# A nanobody against a RelE/ParE family toxin

The starting design was a nanobody (VHH) that lay across the strands of its target, a type II toxin-antitoxin system RelE/ParE family toxin, with CDR2 reaching the neighbouring helices.

Target: MAEYHLEIGRSAERELENLEPRLGRRILASIETLASVPRPRQARKLVGSANSFRLRIGQYRVLYQVDDNTRIVTVVAIGHRRDIYR

Starting design: QVQLVESGGALVQPGGSLRLSCAASGFTVSSYSMSWYRQAPGKEREWVAAISRFLGFTSYEDSVKGRFTISRDDARNTVYLQMNSLKPEDTAVYYCARFEHELFINIFYWGQGTQVTVSS

This is the structural model for those sequences.
Amino acid sequence: MAEYHLEIGRSAERELENLEPRLGRRILASIETLASVPRPRQARKLVGSANSFRLRIGQYRVLYQVDDNTRIVTVVAIGHRRDIYR
Amino acid sequence: QVQLVESGGALVQPGGSLRLSCAASGFTVSSYSMSWYRQAPGKEREWVAAISRFLGFTSYEDSVKGRFTISRDDARNTVYLQMNSLKPEDTAVYYCARFEHELFINIFYWGQGTQVTVSS
Repeated sequence: MAEYHLEIGRSAERELENLEPRLGRRILASIETLASVPRPRQARKLVGSANSFRLRIGQYRVLYQVDDNTRIVTVVAIGHRRDIYR
Repeated sequence: QVQLVESGGALVQPGGSLRLSCAASGFTVSSYSMSWYRQAPGKEREWVAAISRFLGFTSYEDSVKGRFTISRDDARNTVYLQMNSLKPEDTAVYYCARFEHELFINIFYWGQGTQVTVSS
């Protein structure tokens, strides 16, 4: 299968760096799989969006976008479910 | 001014190797995700490899995985593509690109390209 370039946005990068290290590694490992499977079964497509998705990892949510033409998956935000819905 | 200059393209025989270079100016290569794309005659430009800004993750299009290696030399502000076990299907103009995501859009800066020809 075709692989994608995984881009982690600067805001998401800061959010990862602020997490407890074990949790950060778990979230990063799940994010890395998006390079091979950009639309996993457990991802939810966001309403009103053609290419934006949400991935659940424990109490955390990862928001990302997929561009098939350039083969880029961009992680836009990472946050706790309480914060990311505000 | 952002500028990307590719070099190292050549004519090589199948099974040969080449190293492409992408010299950057106007920005620091480690501050952005950098990638290689290629375009064969009559085809659309396709992604080949990338090295991410965050943690230096590398990724490759399936047909080049195991044969090509992307790398970055921060001291020379240069990105490389090492191409081994070259095949005629690798014949293309290779482009270096700087990528960033801003305001929900993907922004690319492109070099002029360097020609790689794999032929006996």

Residues are numbered sequentially along each chain, not by an antibody scheme. All structures and binding outcomes here were computed predictions, and none was measured.

The binder's framework Trp47 rested against target Glu3, Tyr4, His5 and Arg71. In CDR2, Arg53 formed a salt bridge with target Glu13, while Phe54 and Phe57 leaned on the helices. CDR3 met the strands, with Phe99 and Phe108 both touching target Ile72. Each variant was made from, and compared with, the best design so far, the incumbent.

## 1. Positions 105, 106 and 107

With asparagine in place of Ile105, histidine in place of Asn106 and lysine in place of Ile107, the binder was predicted to perform far worse than the starting design. It could not be placed reliably on the target. Only Asn106 had made a steady contact, a hydrogen bond to target Asp67, but no single edit could be blamed.

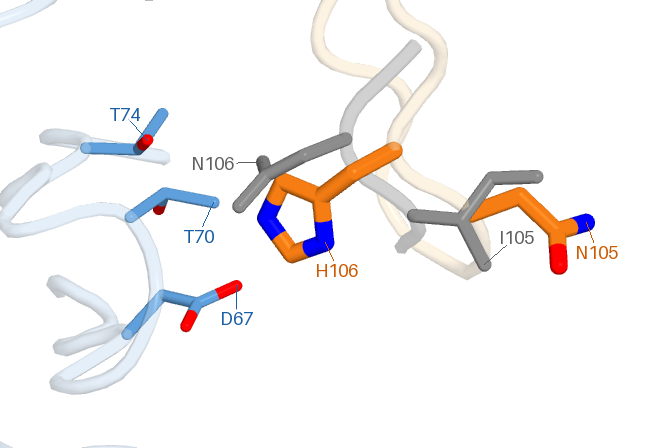
Histidine at 106 and asparagine at 105 near target Asp67, Thr70 and Thr74, with old side chains gray, new ones orange and target residues blue. Each close-up shows one of several predicted models, with close polar atoms joined by dashes; the text counts only contacts that most of the models share.

## 2. Positions 54, 101 and 103

Tyrosine in place of Phe54, phenylalanine in place of His101 and glycine in place of Leu103 enhanced predicted affinity, and all were carried forward. Tyr54 still touched target Ile8, Glu13 and Leu16, and position 103 stayed unengaged. Phe101 exchanged a hydrogen bond to target Gln65 for packing across Gln65, Thr74 and Val76, and binder Phe104 also reached Val76. Broader nonpolar cover may have helped, as may a new backbone hydrogen bond from binder Tyr60 to target Glu3.

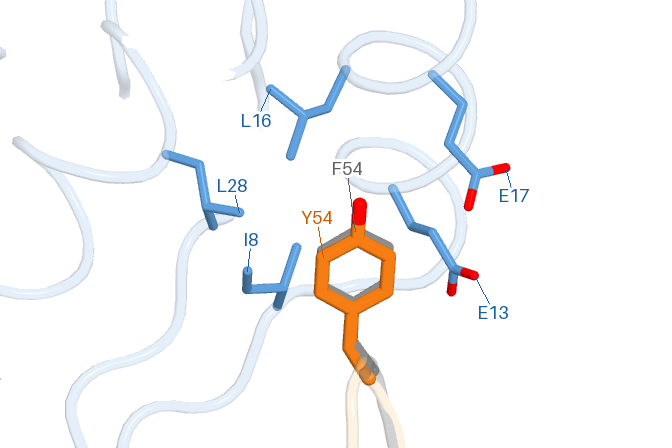
Tyrosine in place of Phe54, near target Ile8, Glu13 and Leu16.

## 3. Positions 54 and 58

Next came isoleucine in place of Tyr54 and lysine in place of Thr58. Computed affinity worsened. Ile54 no longer reached target Leu16, and neither residue at 58 engaged the target. Binder Leu55 took over from Phe57 against target Leu28, and binder Ser33 gained a hydrogen bond to target His5, apparently without compensating.

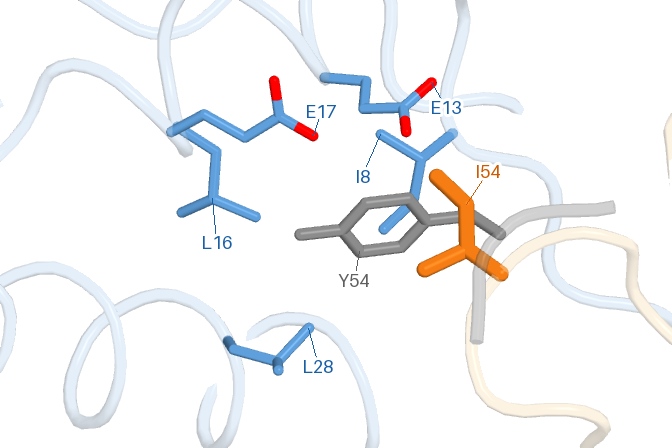
Isoleucine in place of Tyr54, near target Ile8, Leu16 and Leu28.

## 4. Positions 57 and 99

With tyrosine in place of both Phe57 and Phe99, modelled affinity moved downward. The tyrosines formed hydrogen bonds to target Glu32 and Thr74 respectively, but position 57 lost touch with target Leu6 and Leu28. Hydroxyls must shed water to enter an interface, and the new bonds perhaps failed to repay that cost and the lost packing.

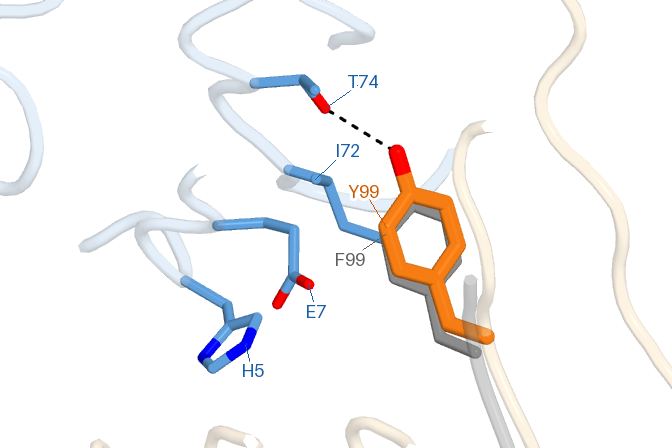
Tyrosine in place of Phe99, near target Glu7, Ile72 and Thr74.

## 5. Positions 50 and 52

The variant with asparagine in place of Ala50 and threonine in place of Ser52 was predicted to perform far worse than the incumbent. No dependable binding arrangement emerged. Ala50 had sat against target His5, and Ser52 had grazed His5 and Leu6, so larger side chains may have lacked room.

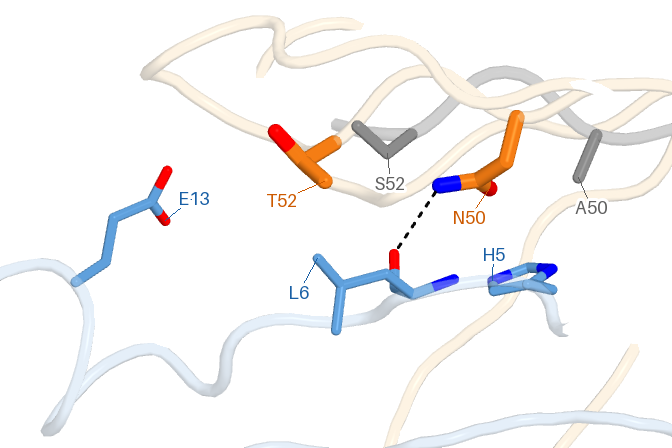
Asparagine at 50 and threonine at 52, near target His5 and Leu6.

## 6. Position 54

Isoleucine in place of Tyr54, this time alone, greatly diminished predicted affinity. Contact with target Ile8 and Glu13 survived, but Leu16 was again lost. The ring's longer reach seemed to matter in this incumbent.

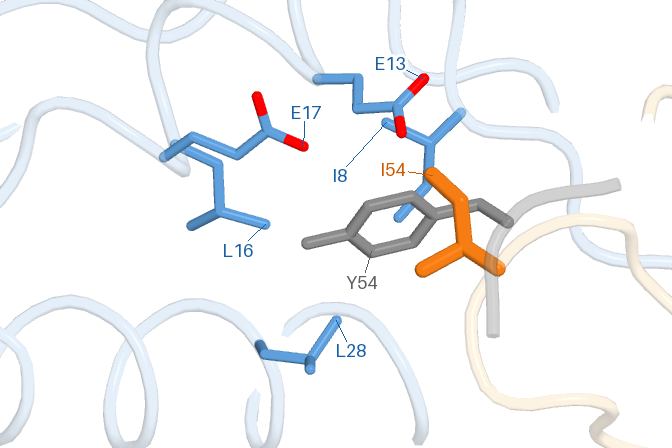
Isoleucine in place of Tyr54, beside target Ile8, Glu13 and Leu16.

## 7. Positions 99 and 104

This variant had isoleucine in place of Phe99 and glycine in place of Phe104. Computed affinity improved, and both edits were kept. Ile99 held target Ile72 but left Glu7, while Gly104 gave up Val76 and only brushed Gln65. Elsewhere, binder Asn106 gained packing against target Ile72 and a hydrogen bond to Thr74, and binder Tyr54 reached target Leu28. Removing bulk may have let the loops settle differently.

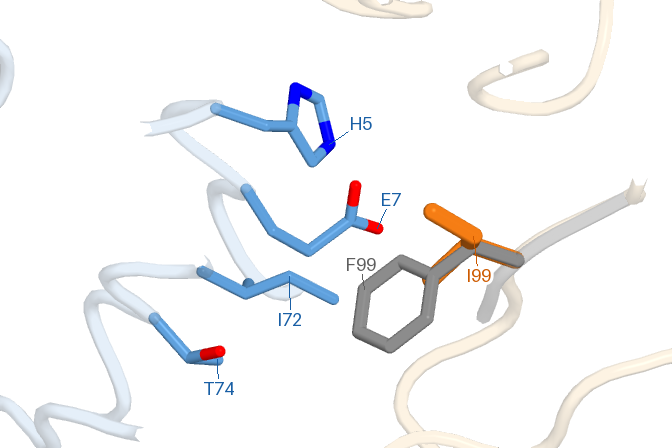
Isoleucine in place of Phe99, near target Glu7, Ile72 and Thr74.

## 8. Positions 55, 57 and 108

With aspartate in place of Leu55, glutamine in place of Phe57 and tyrosine in place of Phe108, modelled affinity fell steeply. The binder's position became uncertain. Phe57 had by then no steady contact, but Leu55 had grazed target Leu28, and Phe108 had covered target Thr70 and Ile72. Added polarity plausibly suited these largely nonpolar spots poorly.

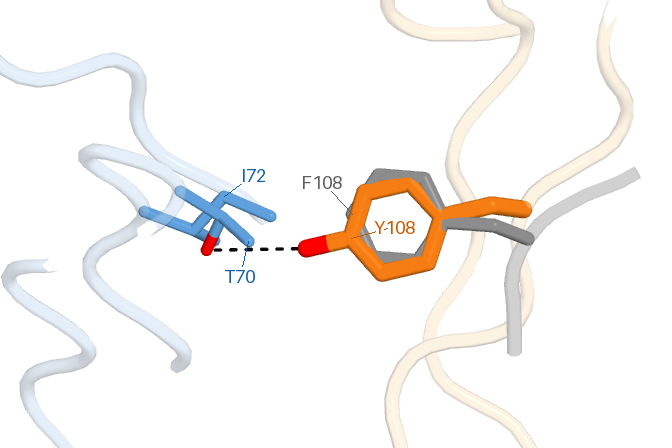
Tyrosine in place of Phe108, near target Thr70 and Ile72.

## 9. Position 52

The variant with histidine in place of Ser52 was predicted to perform far worse than the incumbent. Where serine had hardly met the target, histidine pressed against His5, Leu6 and Ile8 and hydrogen-bonded to the Leu6 backbone. Binder Arg53 also gained a salt bridge with target Glu7. These added contacts did not explain the loss, though crowding was possible.

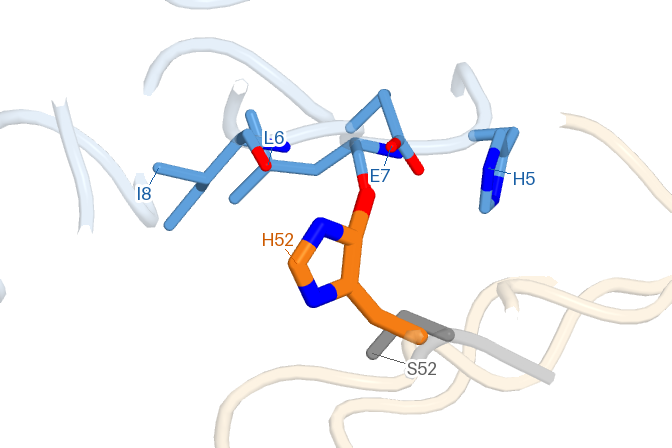
Histidine in place of Ser52, near target His5, Leu6 and Ile8.

## 10. Position 57

Arginine in place of Phe57 enhanced predicted affinity, giving a new incumbent. The disengaged ring gave way to a side chain that lay against target Glu32 and formed a salt bridge with it, while binder Tyr37 gained packing against target Thr70. A long, positively charged side chain appeared to suit this acidic spot on the helix.

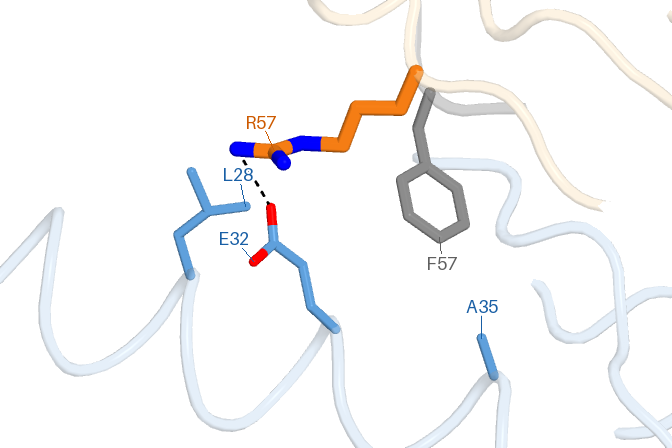
Arginine in place of Phe57, near target Leu28, Glu32 and Ala35.

## 11. Positions 57 and 101

Lysine in place of Arg57 came with tyrosine in place of Phe101. Computed affinity was roughly maintained, and the incumbent stayed. Lys57 preserved the salt bridge to target Glu32, though not the packing, and Tyr101 still covered target Thr74 and Val76. Conserving the charge and the ring seemed sufficient.

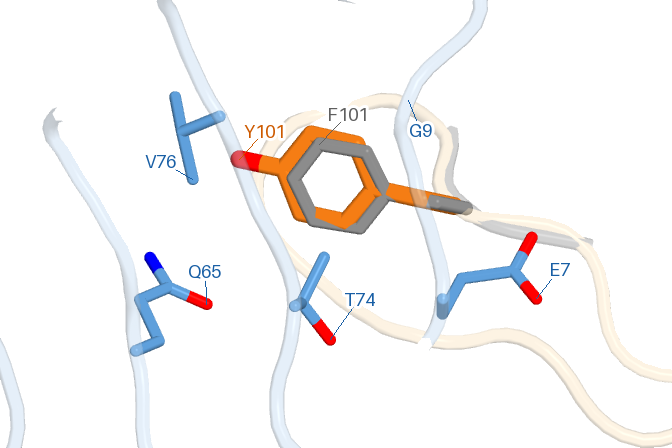
Tyrosine in place of Phe101, near target Gln65, Thr74 and Val76.

## 12. Position 105

With valine in place of Ile105, modelled affinity scarcely moved, and the edit was not kept. Neither side chain had a lasting contact with the target, which probably explained the indifference.

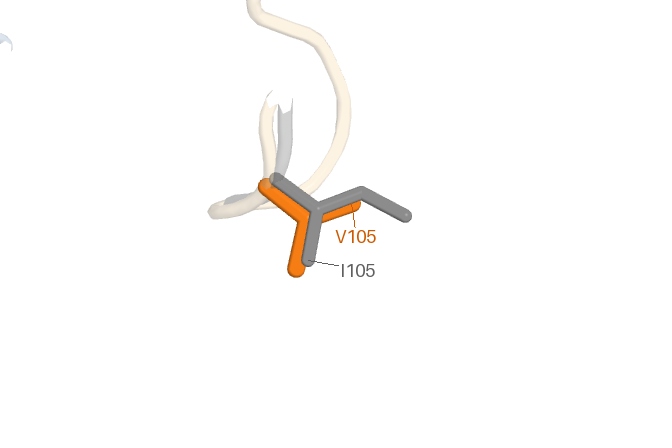
Valine in place of Ile105, with no target residue near enough to draw.

## 13. Position 54

Isoleucine in place of Tyr54, now in a later background, was predicted to perform on par with the incumbent, which stayed. Ile54 retained target Ile8 and Glu13 but lost Leu28. The edits kept since variant 6 may have reduced reliance on the ring, although the contacts did not settle why.

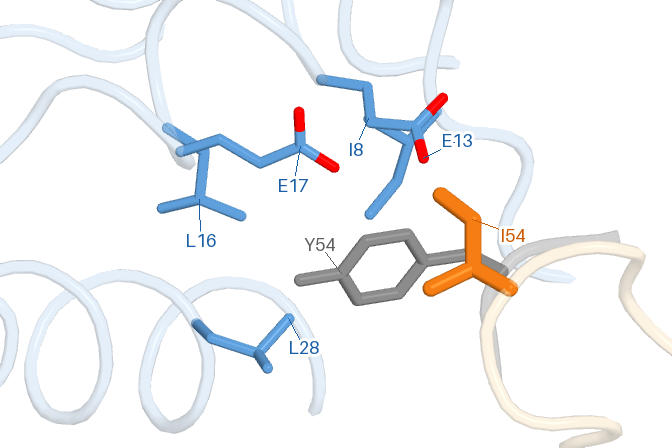
Isoleucine in place of Tyr54, near target Ile8, Glu13 and Leu28.

## 14. Positions 33 and 53

Lysine in place of Ser33 and asparagine in place of Arg53 sharply diminished predicted affinity. No trustworthy complex was obtained. Ser33 had hydrogen-bonded to target Glu7, while Arg53 had held the target's Ile8 backbone and Glu13, despite the like charge of Arg10 nearby. Either edit could have disrupted these polar contacts.

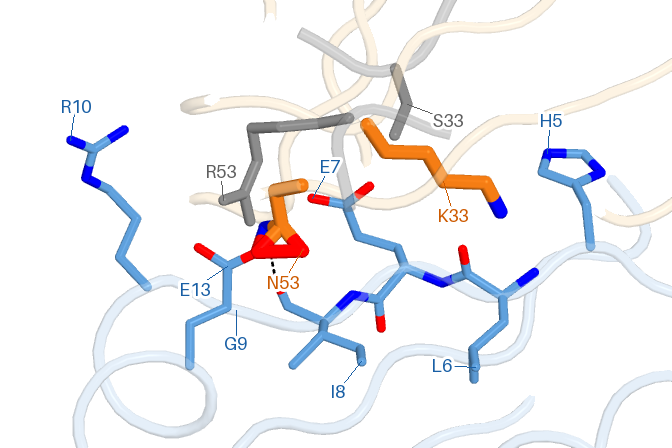
Asparagine at 53 and lysine at 33, near target Glu7, Ile8, Arg10 and Glu13.

## 15. Positions 57 and 108

This variant carried isoleucine in place of Arg57 and leucine in place of Phe108. Computed affinity worsened greatly, and the binder had no well-defined placement. Isoleucine could not form a salt bridge with target Glu32, and leucine may have covered target Thr70 and Ile72 less well, but the effects were inseparable.

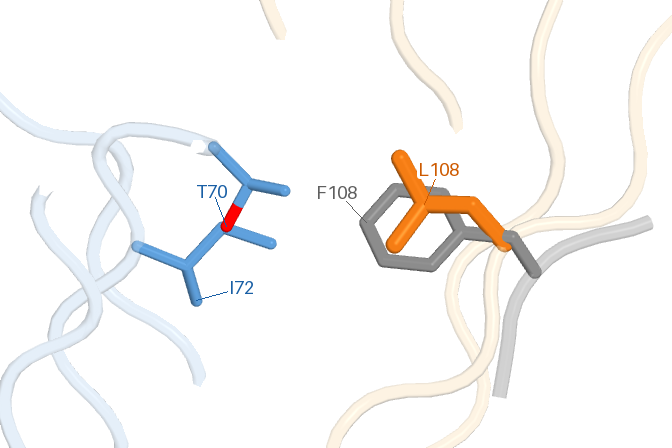
Leucine in place of Phe108, near target Thr70 and Ile72.

## 16. Position 106

With aspartate in place of Asn106, modelled affinity dropped steeply, leaving the bound geometry unresolved. Asn106 had rested on target Ile72 and hydrogen-bonded to Thr74. Aspartate, similar in shape, lacked the amide donor and brought a negative charge near target Glu7, and either difference might have been responsible.

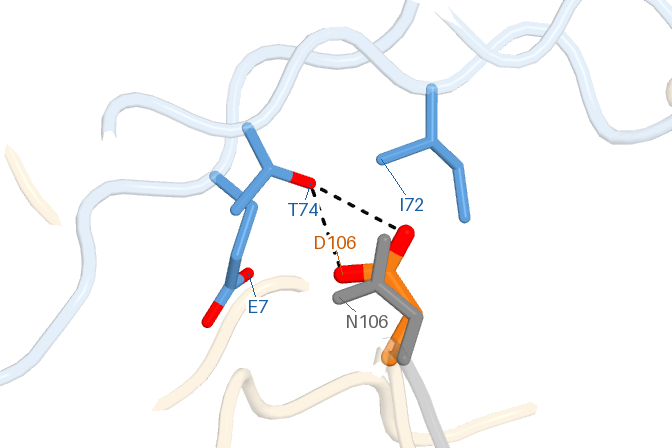
Aspartate in place of Asn106, near target Glu7, Ile72 and Thr74.

## The resulting design

The best design was variant 10, predicted to bind far better than the start. It carried Tyr54, Arg57, Ile99, Phe101, Gly103 and Gly104, and its interface was modelled with confidence.

Final design: QVQLVESGGALVQPGGSLRLSCAASGFTVSSYSMSWYRQAPGKEREWVAAISRYLGRTSYEDSVKGRFTISRDDARNTVYLQMNSLKPEDTAVYYCARIEFEGGINIFYWGQGTQVTVSS

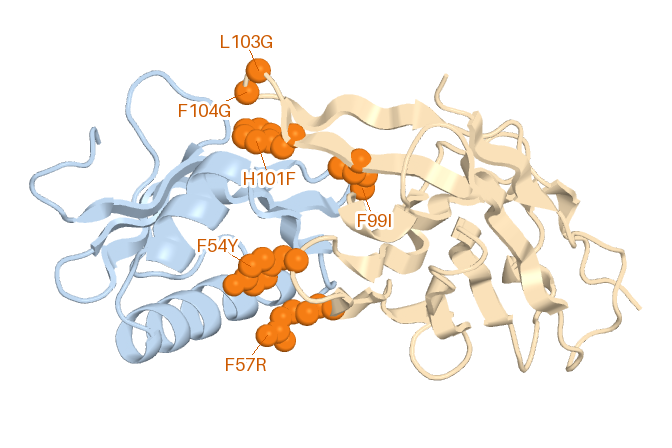
The whole final complex, with the target pale blue, the binder pale orange and side chains differing from the start as orange spheres.

## What this target wanted

In CDR2, the predictions favored a positive charge at binder position 57, facing target Glu32, and retention of Arg53 opposite target Glu13. An aromatic ring at 54 was the safer choice against target Ile8, since isoleucine was tolerated in only one background.

Across the strands, they favored nonpolar cover: binder Ile99 and Phe108 on target Ile72, and phenylalanine or tyrosine at 101 over target Thr74 and Val76. Binder Asn106 and Ser33 supplied uncharged hydrogen-bond partners for target Thr74 and Glu7. Framework Tyr37, Trp47, Tyr60 and Lys65 also carried the interface but were never varied.

The predictions argued most directly against histidine's bulk at 52 and a negative charge at 106. Combined edits also cautioned against enlarging Ala50, replacing Phe108, or trading nonpolar packing for extra hydrogen bonds.